# A nanobody at the helical face of archaeal eL8

A tyrosine stood out on the face of the archaeal large ribosomal subunit protein eL8 where this nanobody was docked. It was the site's only aromatic side chain, set among glutamates and small hydrophobic patches on neighbouring helices. Every structure and every effect on binding described here came from calculation, not experiment.

Target sequence: MTPELSFFVKFKTPPELANATIEIVKMARETGKIRKGVNEVIKSIERGQAKLVVIAENVDPPEIVAFLPALCEEKKIPYIYVPKKEDLGRAAGLEVSASSVSIIDVGEAKTYFEEILKQLETIKRQVSVK

Starting nanobody: QVQLVESGGGLVQAGGSLRLSCAASGRTSSLKGAGWFRQAQGKEREFVATINLKIGLRYYTNSVKGRFTISRDDATNTVYLQMNSLKPEDTAIYYCAATDRDIPLDDKRLSAYDYWGQGTQVTVSS

A model of the two together, with the target as the first chain:
């Protein structure tokens, strides 16, 4: 059995970066603005409001989030993965899981957000050349 | 206000390992970043490794990547530098630094750090 990323997971997010992403979702919820749930995330992408889209890797059925990577690439919006929808839901302040979250306003997390984007660009560049 | 005390320095043969510790005391809950800098005889103090205490991302100067690991223990307010595969070029005084400022994530500037330890000597013999 070869370990594989789910088909909608376009690149591997290192665990350290995924954890940092969870932290900035919490910060943006507290001091900025986020959208939670696929429909709200899609709207924020289409409206040009989303600054980062966070997608859980363990979504079942995967069709719920499968379109998000392509939509983000079309609109030139950064997107990143976290392993568990349960952790993402908790970070977003929900009692339930969240399949995706978008950050609209980073609030007090601007410096941390910029660091995450810089690492994300490095990862995406490496995947592209391979 | 924050006080930093380094320990773990010493003399080691090339290829060896050391672990430096930096114990923080005082108002440590306000700290947002910590790191290690070093100063070789006759040289300027330079960045070695930093850790963002809020989101956990870590940065290393190129010459130590793959050999050194910065880490933290929030329960004891201690930051560590595990130094493996040591080379004579790693010989220096190692300083722990910390900041409560909202610093850039890969900031290598000494001026971004307001709190400094006394330093601990690391000597790597050939």
């Amino acid at each position: 059995m070869t370990p594989e990323l789910s088909f909608f997971v376009k690149f591997k997010t290192p665990p350290e970066l995924a954890n940092a992403t969870i932290e900035i979702v919490k910060m943006a919820r507290e001091t900025g603005k986020i959208r939670k749930g696929v429909n709200e995330v899609i709207k924020s992408i289409e409206r040009g409001q989303a600054k980062l889209v966070v997608i859980a890797e363990n979504v079942d059925p995967p069709e719920i989030v499968a379109f998000l990577p392509a939509l983000c690439e079309e609109k030139k919006i950064p997107y990143i993965y976290v392993p568990k929808k349960e952790d993402l839901g908790r970070a977003a302040g929900l009692e339930v899981s969240a399949s995706s979250v978008s950050i609209i306003d980073v609030g007090e997390a601007k410096t941390y957000f910029e660091e995450i984007l810089k690492q994300l660009e490095t990862i995406k560049r490496q995947v592209s050349v391979k | 206000q924050v006080q930093l005390v380094e320990s773990g320095g010493g003399l080691v043969q090339a290829g060896g390992s050391l672990r430096l510790s930096c114990a923080a005391s005082g108002r440590t809950s306000s700290l947002k970043g910590a790191g290690w800098f070093r100063q070789a005889q006759g040289k300027e103090r330079e960045f070695v490794a930093t850790i963002n205490l809020k989101i956990g991302l870590r940065y290393y100067t190129n010459s130590v990547k793959g050999r050194f690991t910065i880490s933290r223990d929030d329960a004891t307010n201690t930051v560590y530098l595990q130094m493996n595969s040591l080379k004579p070029e790693d010989t220096a005084i190692y300083y722990c630094a910390a900041t409560d400022r909202d610093i850039p994530l890969d900031d290598k500037r000494l001026s971004a750090y307001d709190y400094w330890g006394q330093g601990t000597q690391v000597t790597v013999s050939s």

Numbering is sequential along each chain, not by an antibody scheme, and all substitutions belong to the binder.

In the starting model, Asn52, Lys54 and Ile55 of the binder's CDR2 gathered around that tyrosine, target Tyr112. Further along the loop, Leu57 lay between the helices, Arg58 paired with target Glu16, and Tyr59 hydrogen-bonded to target Glu115. From CDR3, Asp102 hydrogen-bonded to target Thr111 and Asp106 formed a salt bridge with target Lys118.

Each variant was made from, and compared with, the best design so far, called the incumbent. Only a variant that ranked higher passed on its substitutions.

## CDR2 and its CDR3 neighbours

The first variant combined Lys54Ile, Ile103Leu and Pro104Met, and its predicted affinity was far lower. Lys54 had rested against target Tyr112, while the CDR3 residues had only grazed target Thr111. The new complex could not be modelled reliably, so the loss could not be traced to one substitution.

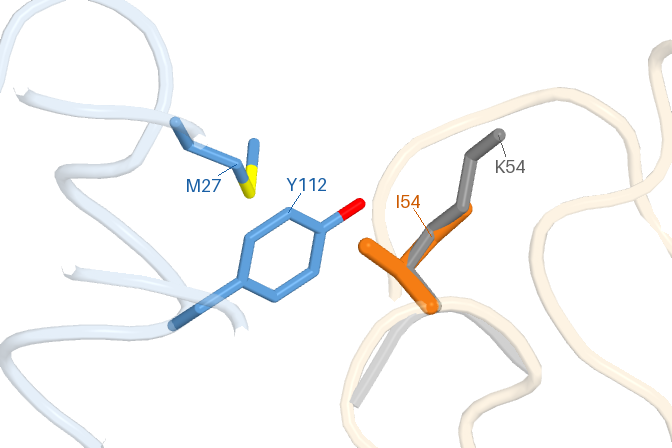
Lys54Ile near target Met27 and Tyr112, with the old side chain gray, the new one orange and target residues blue. Here and below, any dashes link polar atoms that lie close in one sampled model; some don't hold up in repeat predictions, and the text doesn't count them.

Asn52Tyr with Lys54Arg was predicted to strengthen binding, and this variant became the incumbent. Tyr52 kept the contact with target Tyr112 and extended it to Glu115. Arg54 lay against target Met27 and Tyr112 and formed salt bridges with Glu23 and Glu30. A broader ring and a far-reaching positive charge both plausibly suited this surface, though the variant did not separate their effects. Elsewhere, binder Lys32 gained a backbone hydrogen bond to target Tyr112 and Asp102 gained one to target Thr111, while binder Asp106 came close to the like-charged target Glu115.

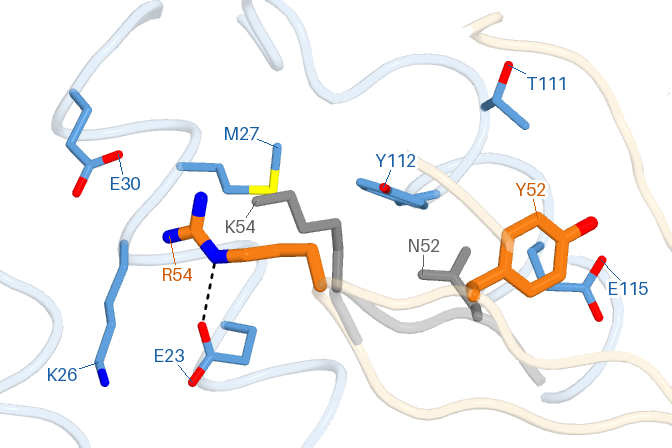
Lys54Arg and Asn52Tyr with target Glu23, Met27, Glu30, Tyr112 and Glu115.

Arg58Thr left predicted affinity essentially unchanged and was not kept. The backbone hydrogen bond to target Glu16 survived, and a threonine hydrogen bond replaced the salt bridge. An exposed ion pair competes with water, which may explain why a neutral donor served equally well.

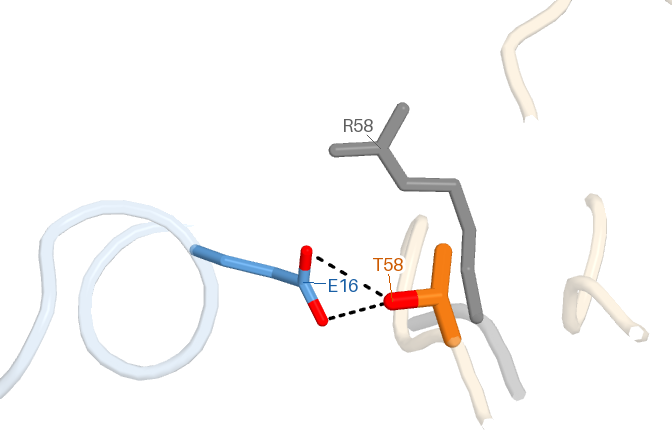
Arg58Thr beside target Glu16.

The variant carrying Leu57Arg and Arg58Gly ranked far lower. Leu57 had covered target Leu17 and Ala20 and touched Glu16, Glu115 and Gln119, while Arg58 had held Glu16. No dependable docking emerged. A charge forced onto a partly hydrophobic patch could have been responsible, as could a loop loosened by glycine.

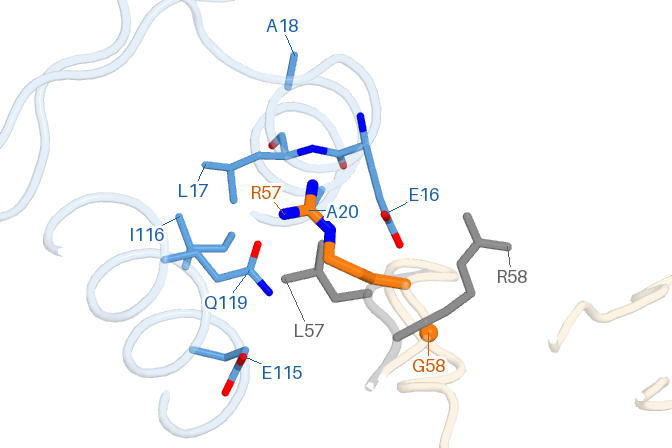
Leu57Arg and Arg58Gly, laid onto the incumbent's pose, near target Glu16, Leu17, Ala20, Glu115 and Gln119.

Together, Tyr52Ser, Arg58Thr and Asp102Pro were predicted to weaken binding. Serine scarcely reached target Tyr112, and proline traded the hydrogen bonds to target Thr111 for packing against Thr111 and Tyr112. Binder Leu105 gained contact with target Glu115, but Lys32, Arg54 and Tyr59 each lost a polar interaction. Since Arg58Thr alone had been neutral, the other substitutions were the likelier causes.

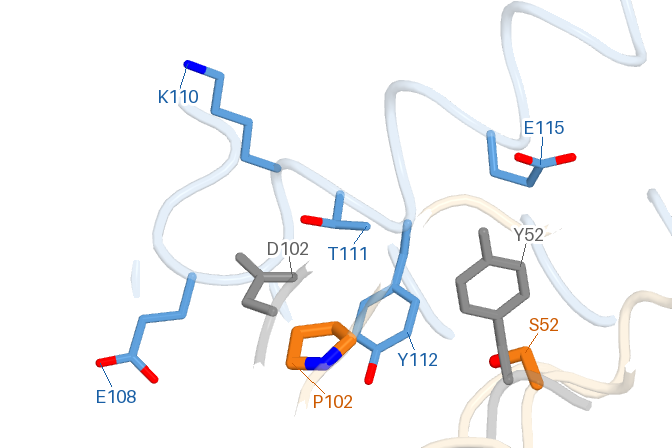
Asp102Pro and Tyr52Ser near target Thr111, Tyr112 and Glu115.

Leu110Glu, in CDR3, made no appreciable difference to the ranking and was set aside. Neither side chain had lasting contact with the target.

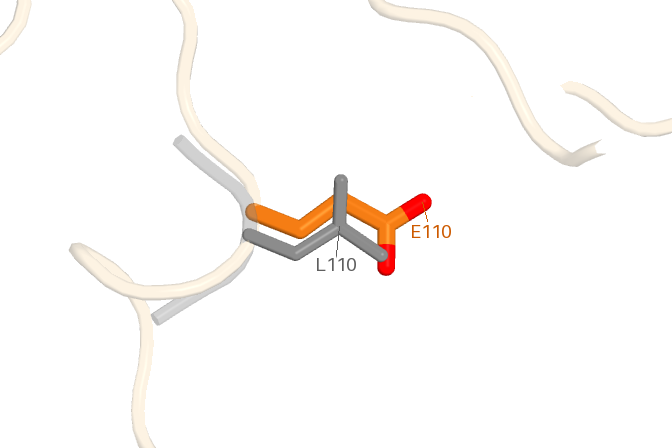
Leu110Glu, with no target residue close enough to be drawn.

## The surroundings of target Tyr112

Predicted affinity was lower with Arg54Met. Methionine still leaned on target Tyr112, but the Met27 contact and the salt bridges to Glu23 and Glu30 disappeared. A long, uncharged side chain apparently could not stand in for arginine beside these carboxylates.

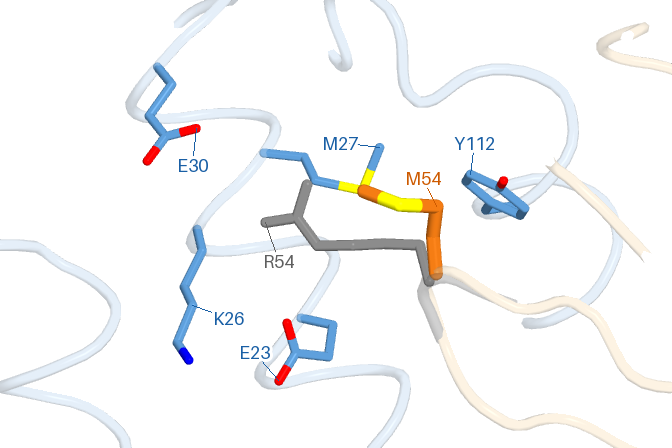
Arg54Met with target Glu23, Met27, Glu30 and Tyr112.

Lys32Leu, in CDR1, together with Tyr59Asn ranked lower. Each position kept its hydrogen bond, Leu32 through the backbone to target Tyr112 and Asn59 to target Glu115. The visible loss lay at binder Arg54, which gained a backbone hydrogen bond to Tyr112 but gave up its salt bridges. The cost may therefore have been indirect.

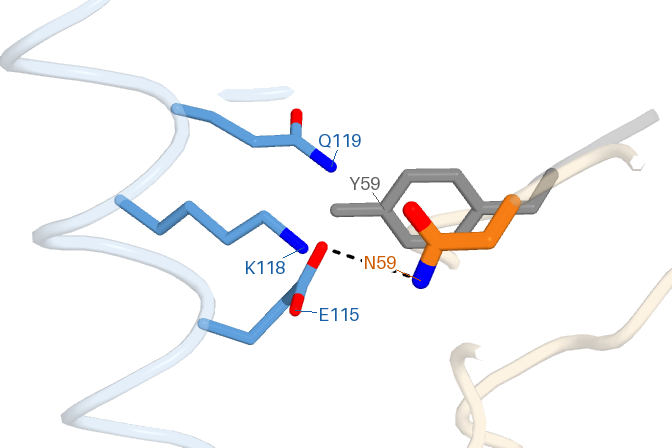
Tyr59Asn near target Glu115, Lys118 and Gln119.

Ile55Trp was predicted to weaken binding severely. Isoleucine had nestled among target Ala20, Glu23 and Tyr112, whereas the tryptophan variant found no credible placement. The indole was probably too large for this space between the helices.

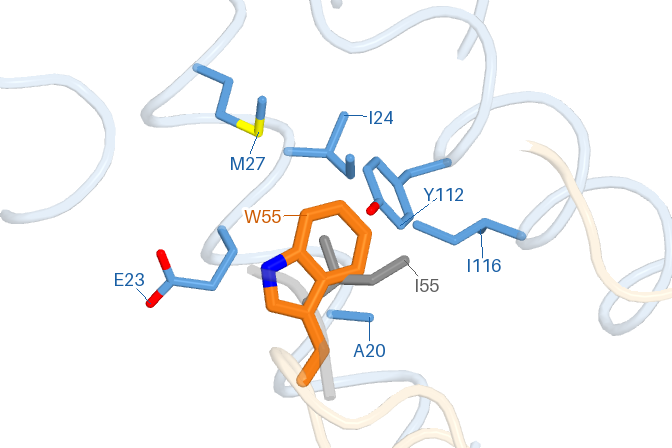
Ile55Trp among target Ala20, Glu23, Ile24, Tyr112 and Ile116.

With Tyr52Thr, predicted affinity was far lower. Threonine touched target Tyr112 but no longer Glu115, which binder Leu105 now contacted. Hydrogen bonds from binder Lys32, Tyr59 and Asp102 also vanished, suggesting that the ring at position 52 supported interactions in all three CDRs.

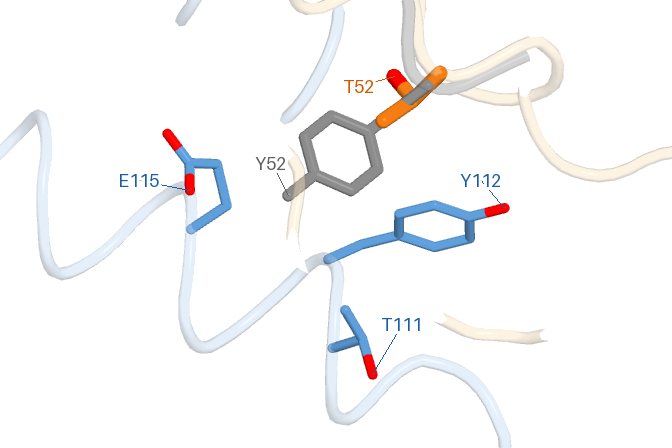
Tyr52Thr near target Thr111, Tyr112 and Glu115.

Arg54Asn ranked below the incumbent. Asparagine touched and hydrogen-bonded to target Tyr112, but lacked the contacts with Glu23, Met27 and Glu30, and binder Lys32 lost its backbone hydrogen bond. As with methionine, a neutral residue seemed a poor exchange for arginine's reach and charge.

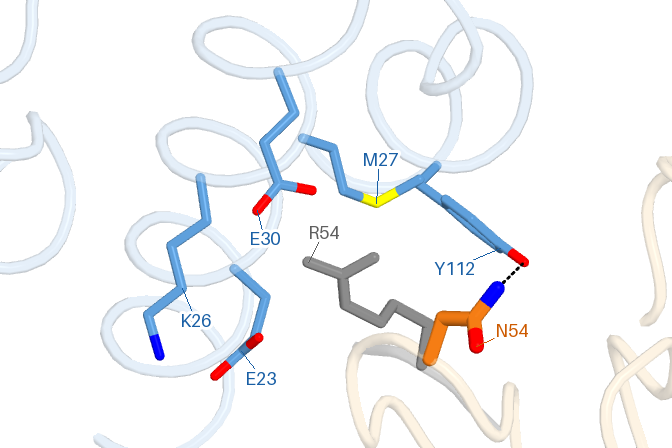
Arg54Asn with target Glu23, Met27, Glu30 and Tyr112.

A variant bearing Lys32Tyr, Arg54Met and Asp102Glu ranked far lower. The original residues had engaged target Tyr112, the Glu23 and Glu30 pair, and Thr111, respectively, and the new model was too uncertain to interpret. Arg54Met alone had cost less, so at least one of its companions probably added to the loss.

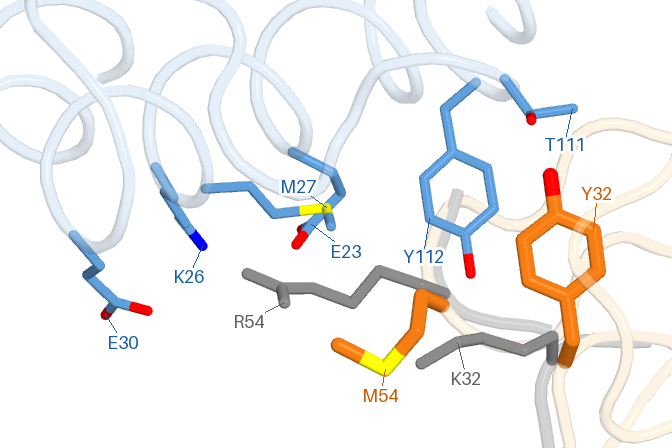
Arg54Met and Lys32Tyr near target Glu23, Met27, Glu30 and Tyr112.

Pairing Tyr52Asn with Asp102Asn was predicted to weaken binding. Asn52 retained only the contact with target Tyr112, and Asn102 hydrogen-bonded to Tyr112 instead of Thr111. Binder Leu105 gained a backbone hydrogen bond to target Glu115, but Lys32 lost its own to target Tyr112 and Arg54 released target Glu30. The pattern resembled earlier replacements of Tyr52, although Asp102Asn may have contributed.

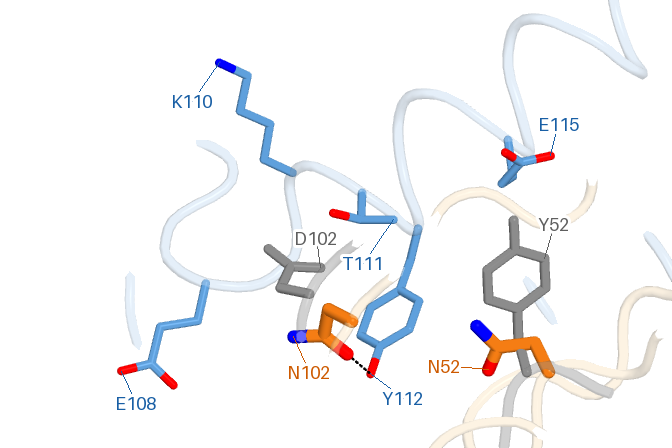
Asp102Asn and Tyr52Asn near target Thr111, Tyr112 and Glu115.

## CDR1 and CDR2 at the target's aromatic ring

Predicted affinity was higher with Lys32Arg, and this variant became the incumbent. Arginine preserved the backbone hydrogen bond to target Tyr112, settled against that residue, and hydrogen-bonded to the backbone of target Glu108 in the adjoining loop. Binder Pro104 also closed onto target Thr111. Because the charge was unchanged, the gain probably came from the guanidinium group's flat shape and extra hydrogen-bond donors.

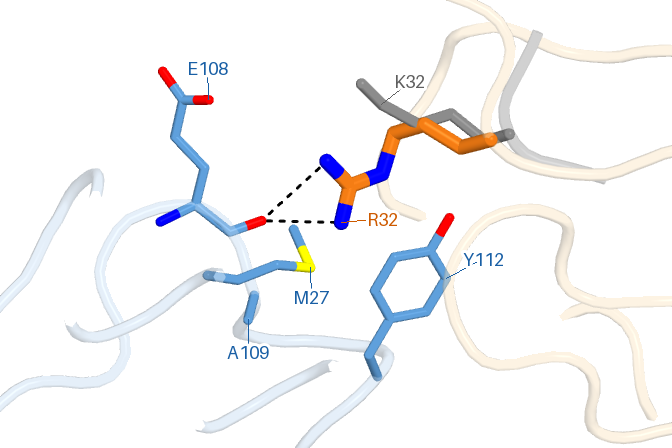
Lys32Arg near target Met27, Glu108, Ala109 and Tyr112.

Tyr52Asn on its own ranked far below this incumbent. Asparagine touched target Tyr112 but not Glu115, and binder Arg32 lost its contacts with target Glu108 and Tyr112. A new hydrogen bond from binder Asp102 to Tyr112 did not compensate. This isolated the value of Tyr52 and again suggested that it helped position its neighbours.

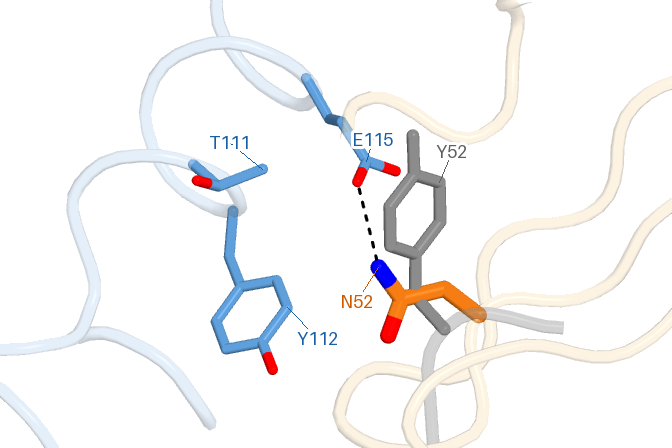
Tyr52Asn beside target Thr111, Tyr112 and Glu115.

Arg54Met combined with Arg58Thr lowered predicted affinity. Thr58 exchanged the salt bridge to target Glu16 for hydrogen bonds. Met54 lay against target Met27 and Tyr112, with a backbone hydrogen bond to the latter, yet could not pair with Glu23 or Glu30. Since the packing survived, the missing charge at position 54 was the likeliest explanation.

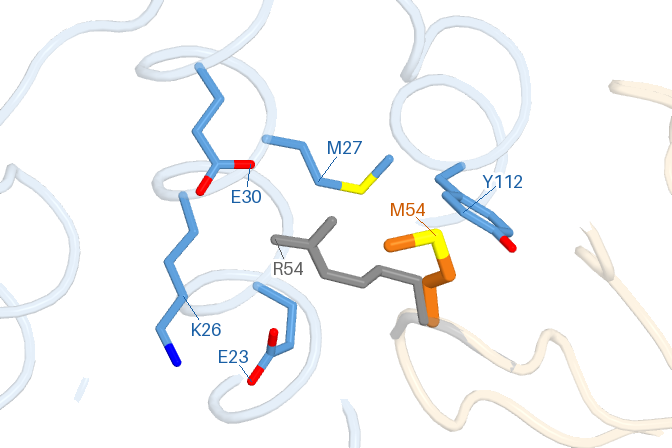
Arg54Met with target Glu23, Met27, Glu30 and Tyr112.

## CDR3 and the edges of the site

Asp102Ala with Leu110Glu was predicted to weaken binding greatly. Aspartate had rested against target Thr111 and hydrogen-bonded to both its side chain and its backbone. Alanine kept only a backbone hydrogen bond, and binder Pro104 drew away from Thr111. Position 110 remained out of contact and its substitution had earlier been neutral, so the loss probably arose at position 102.

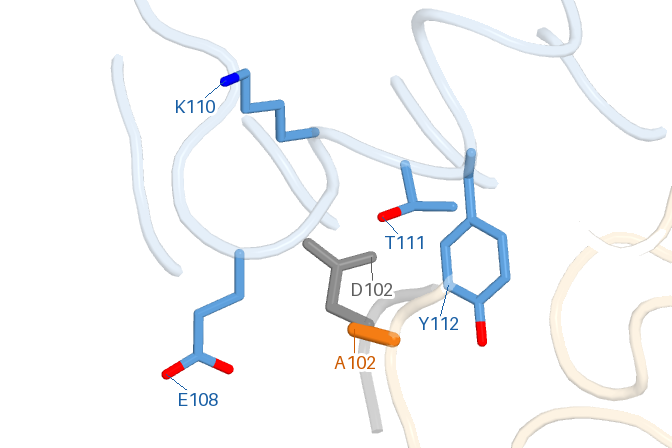
Asp102Ala near target Glu108, Lys110, Thr111 and Tyr112.

Arg58Thr, Asp100Thr and Lys108Arg together ranked higher, giving a new incumbent. Thr58 replaced the salt bridge to target Glu16 with hydrogen bonds and packing, while binder positions 100 and 108 had no persistent target contact before or after. Binder Asp102 gained a hydrogen bond to target Tyr112 and Leu105 met target Glu115, but Arg32 lost its contacts. These shifts did not clearly explain the gain. Arg58Thr had earlier been neutral, and an indirect effect on CDR3 shape was only a possibility.

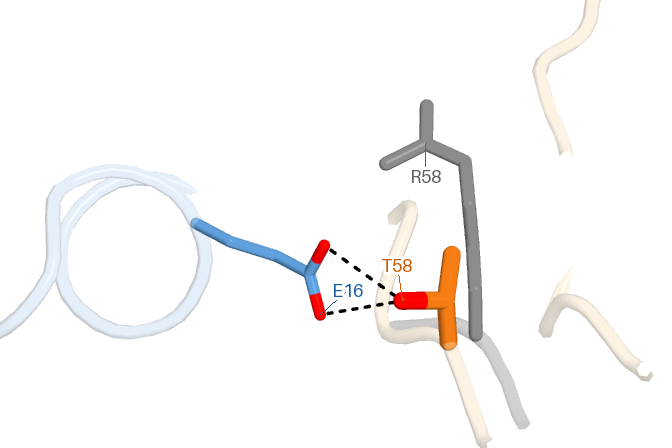
Arg58Thr against target Glu16.

## The assembled interface

This last incumbent was the best design overall. It carried Lys32Arg, Asn52Tyr, Lys54Arg, Arg58Thr, Asp100Thr and Lys108Arg, and its predicted affinity was far higher than that of the starting nanobody. In its confidently modelled interface, binder Arg54 still touched target Met27 and Tyr112 but now formed its salt bridge with target Glu108.

Final nanobody: QVQLVESGGGLVQAGGSLRLSCAASGRTSSLRGAGWFRQAQGKEREFVATIYLRIGLTYYTNSVKGRFTISRDDATNTVYLQMNSLKPEDTAIYYCAATTRDIPLDDRRLSAYDYWGQGTQVTVSS

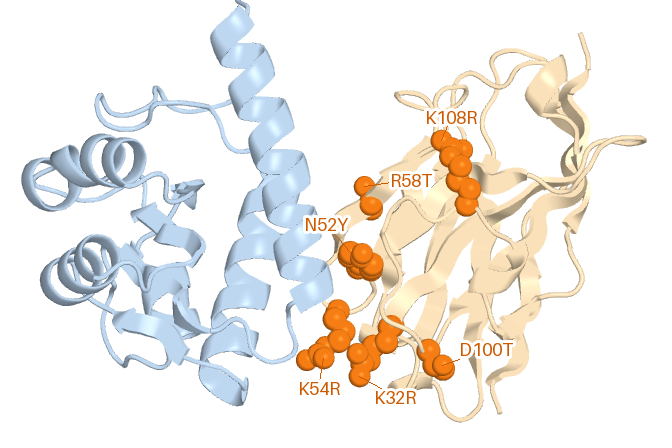
The whole final complex, with the target pale blue, the binder pale orange and side chains that differ from the start as orange spheres.

## What the target asked of a binder

The predictions favored a binder that enclosed target Tyr112, chiefly through CDR2. Position 52 called for tyrosine, spanning target Tyr112 and Glu115. Position 54 called for arginine, able to lie along target Met27 and Tyr112 while reaching a nearby glutamate. Aliphatic Ile55 and Leu57 covered the patch around target Ala20, and either threonine or arginine at position 58 could engage target Glu16.

In CDR3, the models favored Asp102 beside target Thr111 and Tyr112. They also retained the salt bridge from binder Asp106 to target Lys118, though that residue was never varied. Arginine outranked lysine at position 32, but its contacts did not persist in the final model.

The clearest things to avoid were small polar residues at 52, neutral residues at 54 and tryptophan at 55. Alanine at 102, and arginine at 57 alongside glycine at 58, also looked unfavorable, on the evidence of combined substitutions only.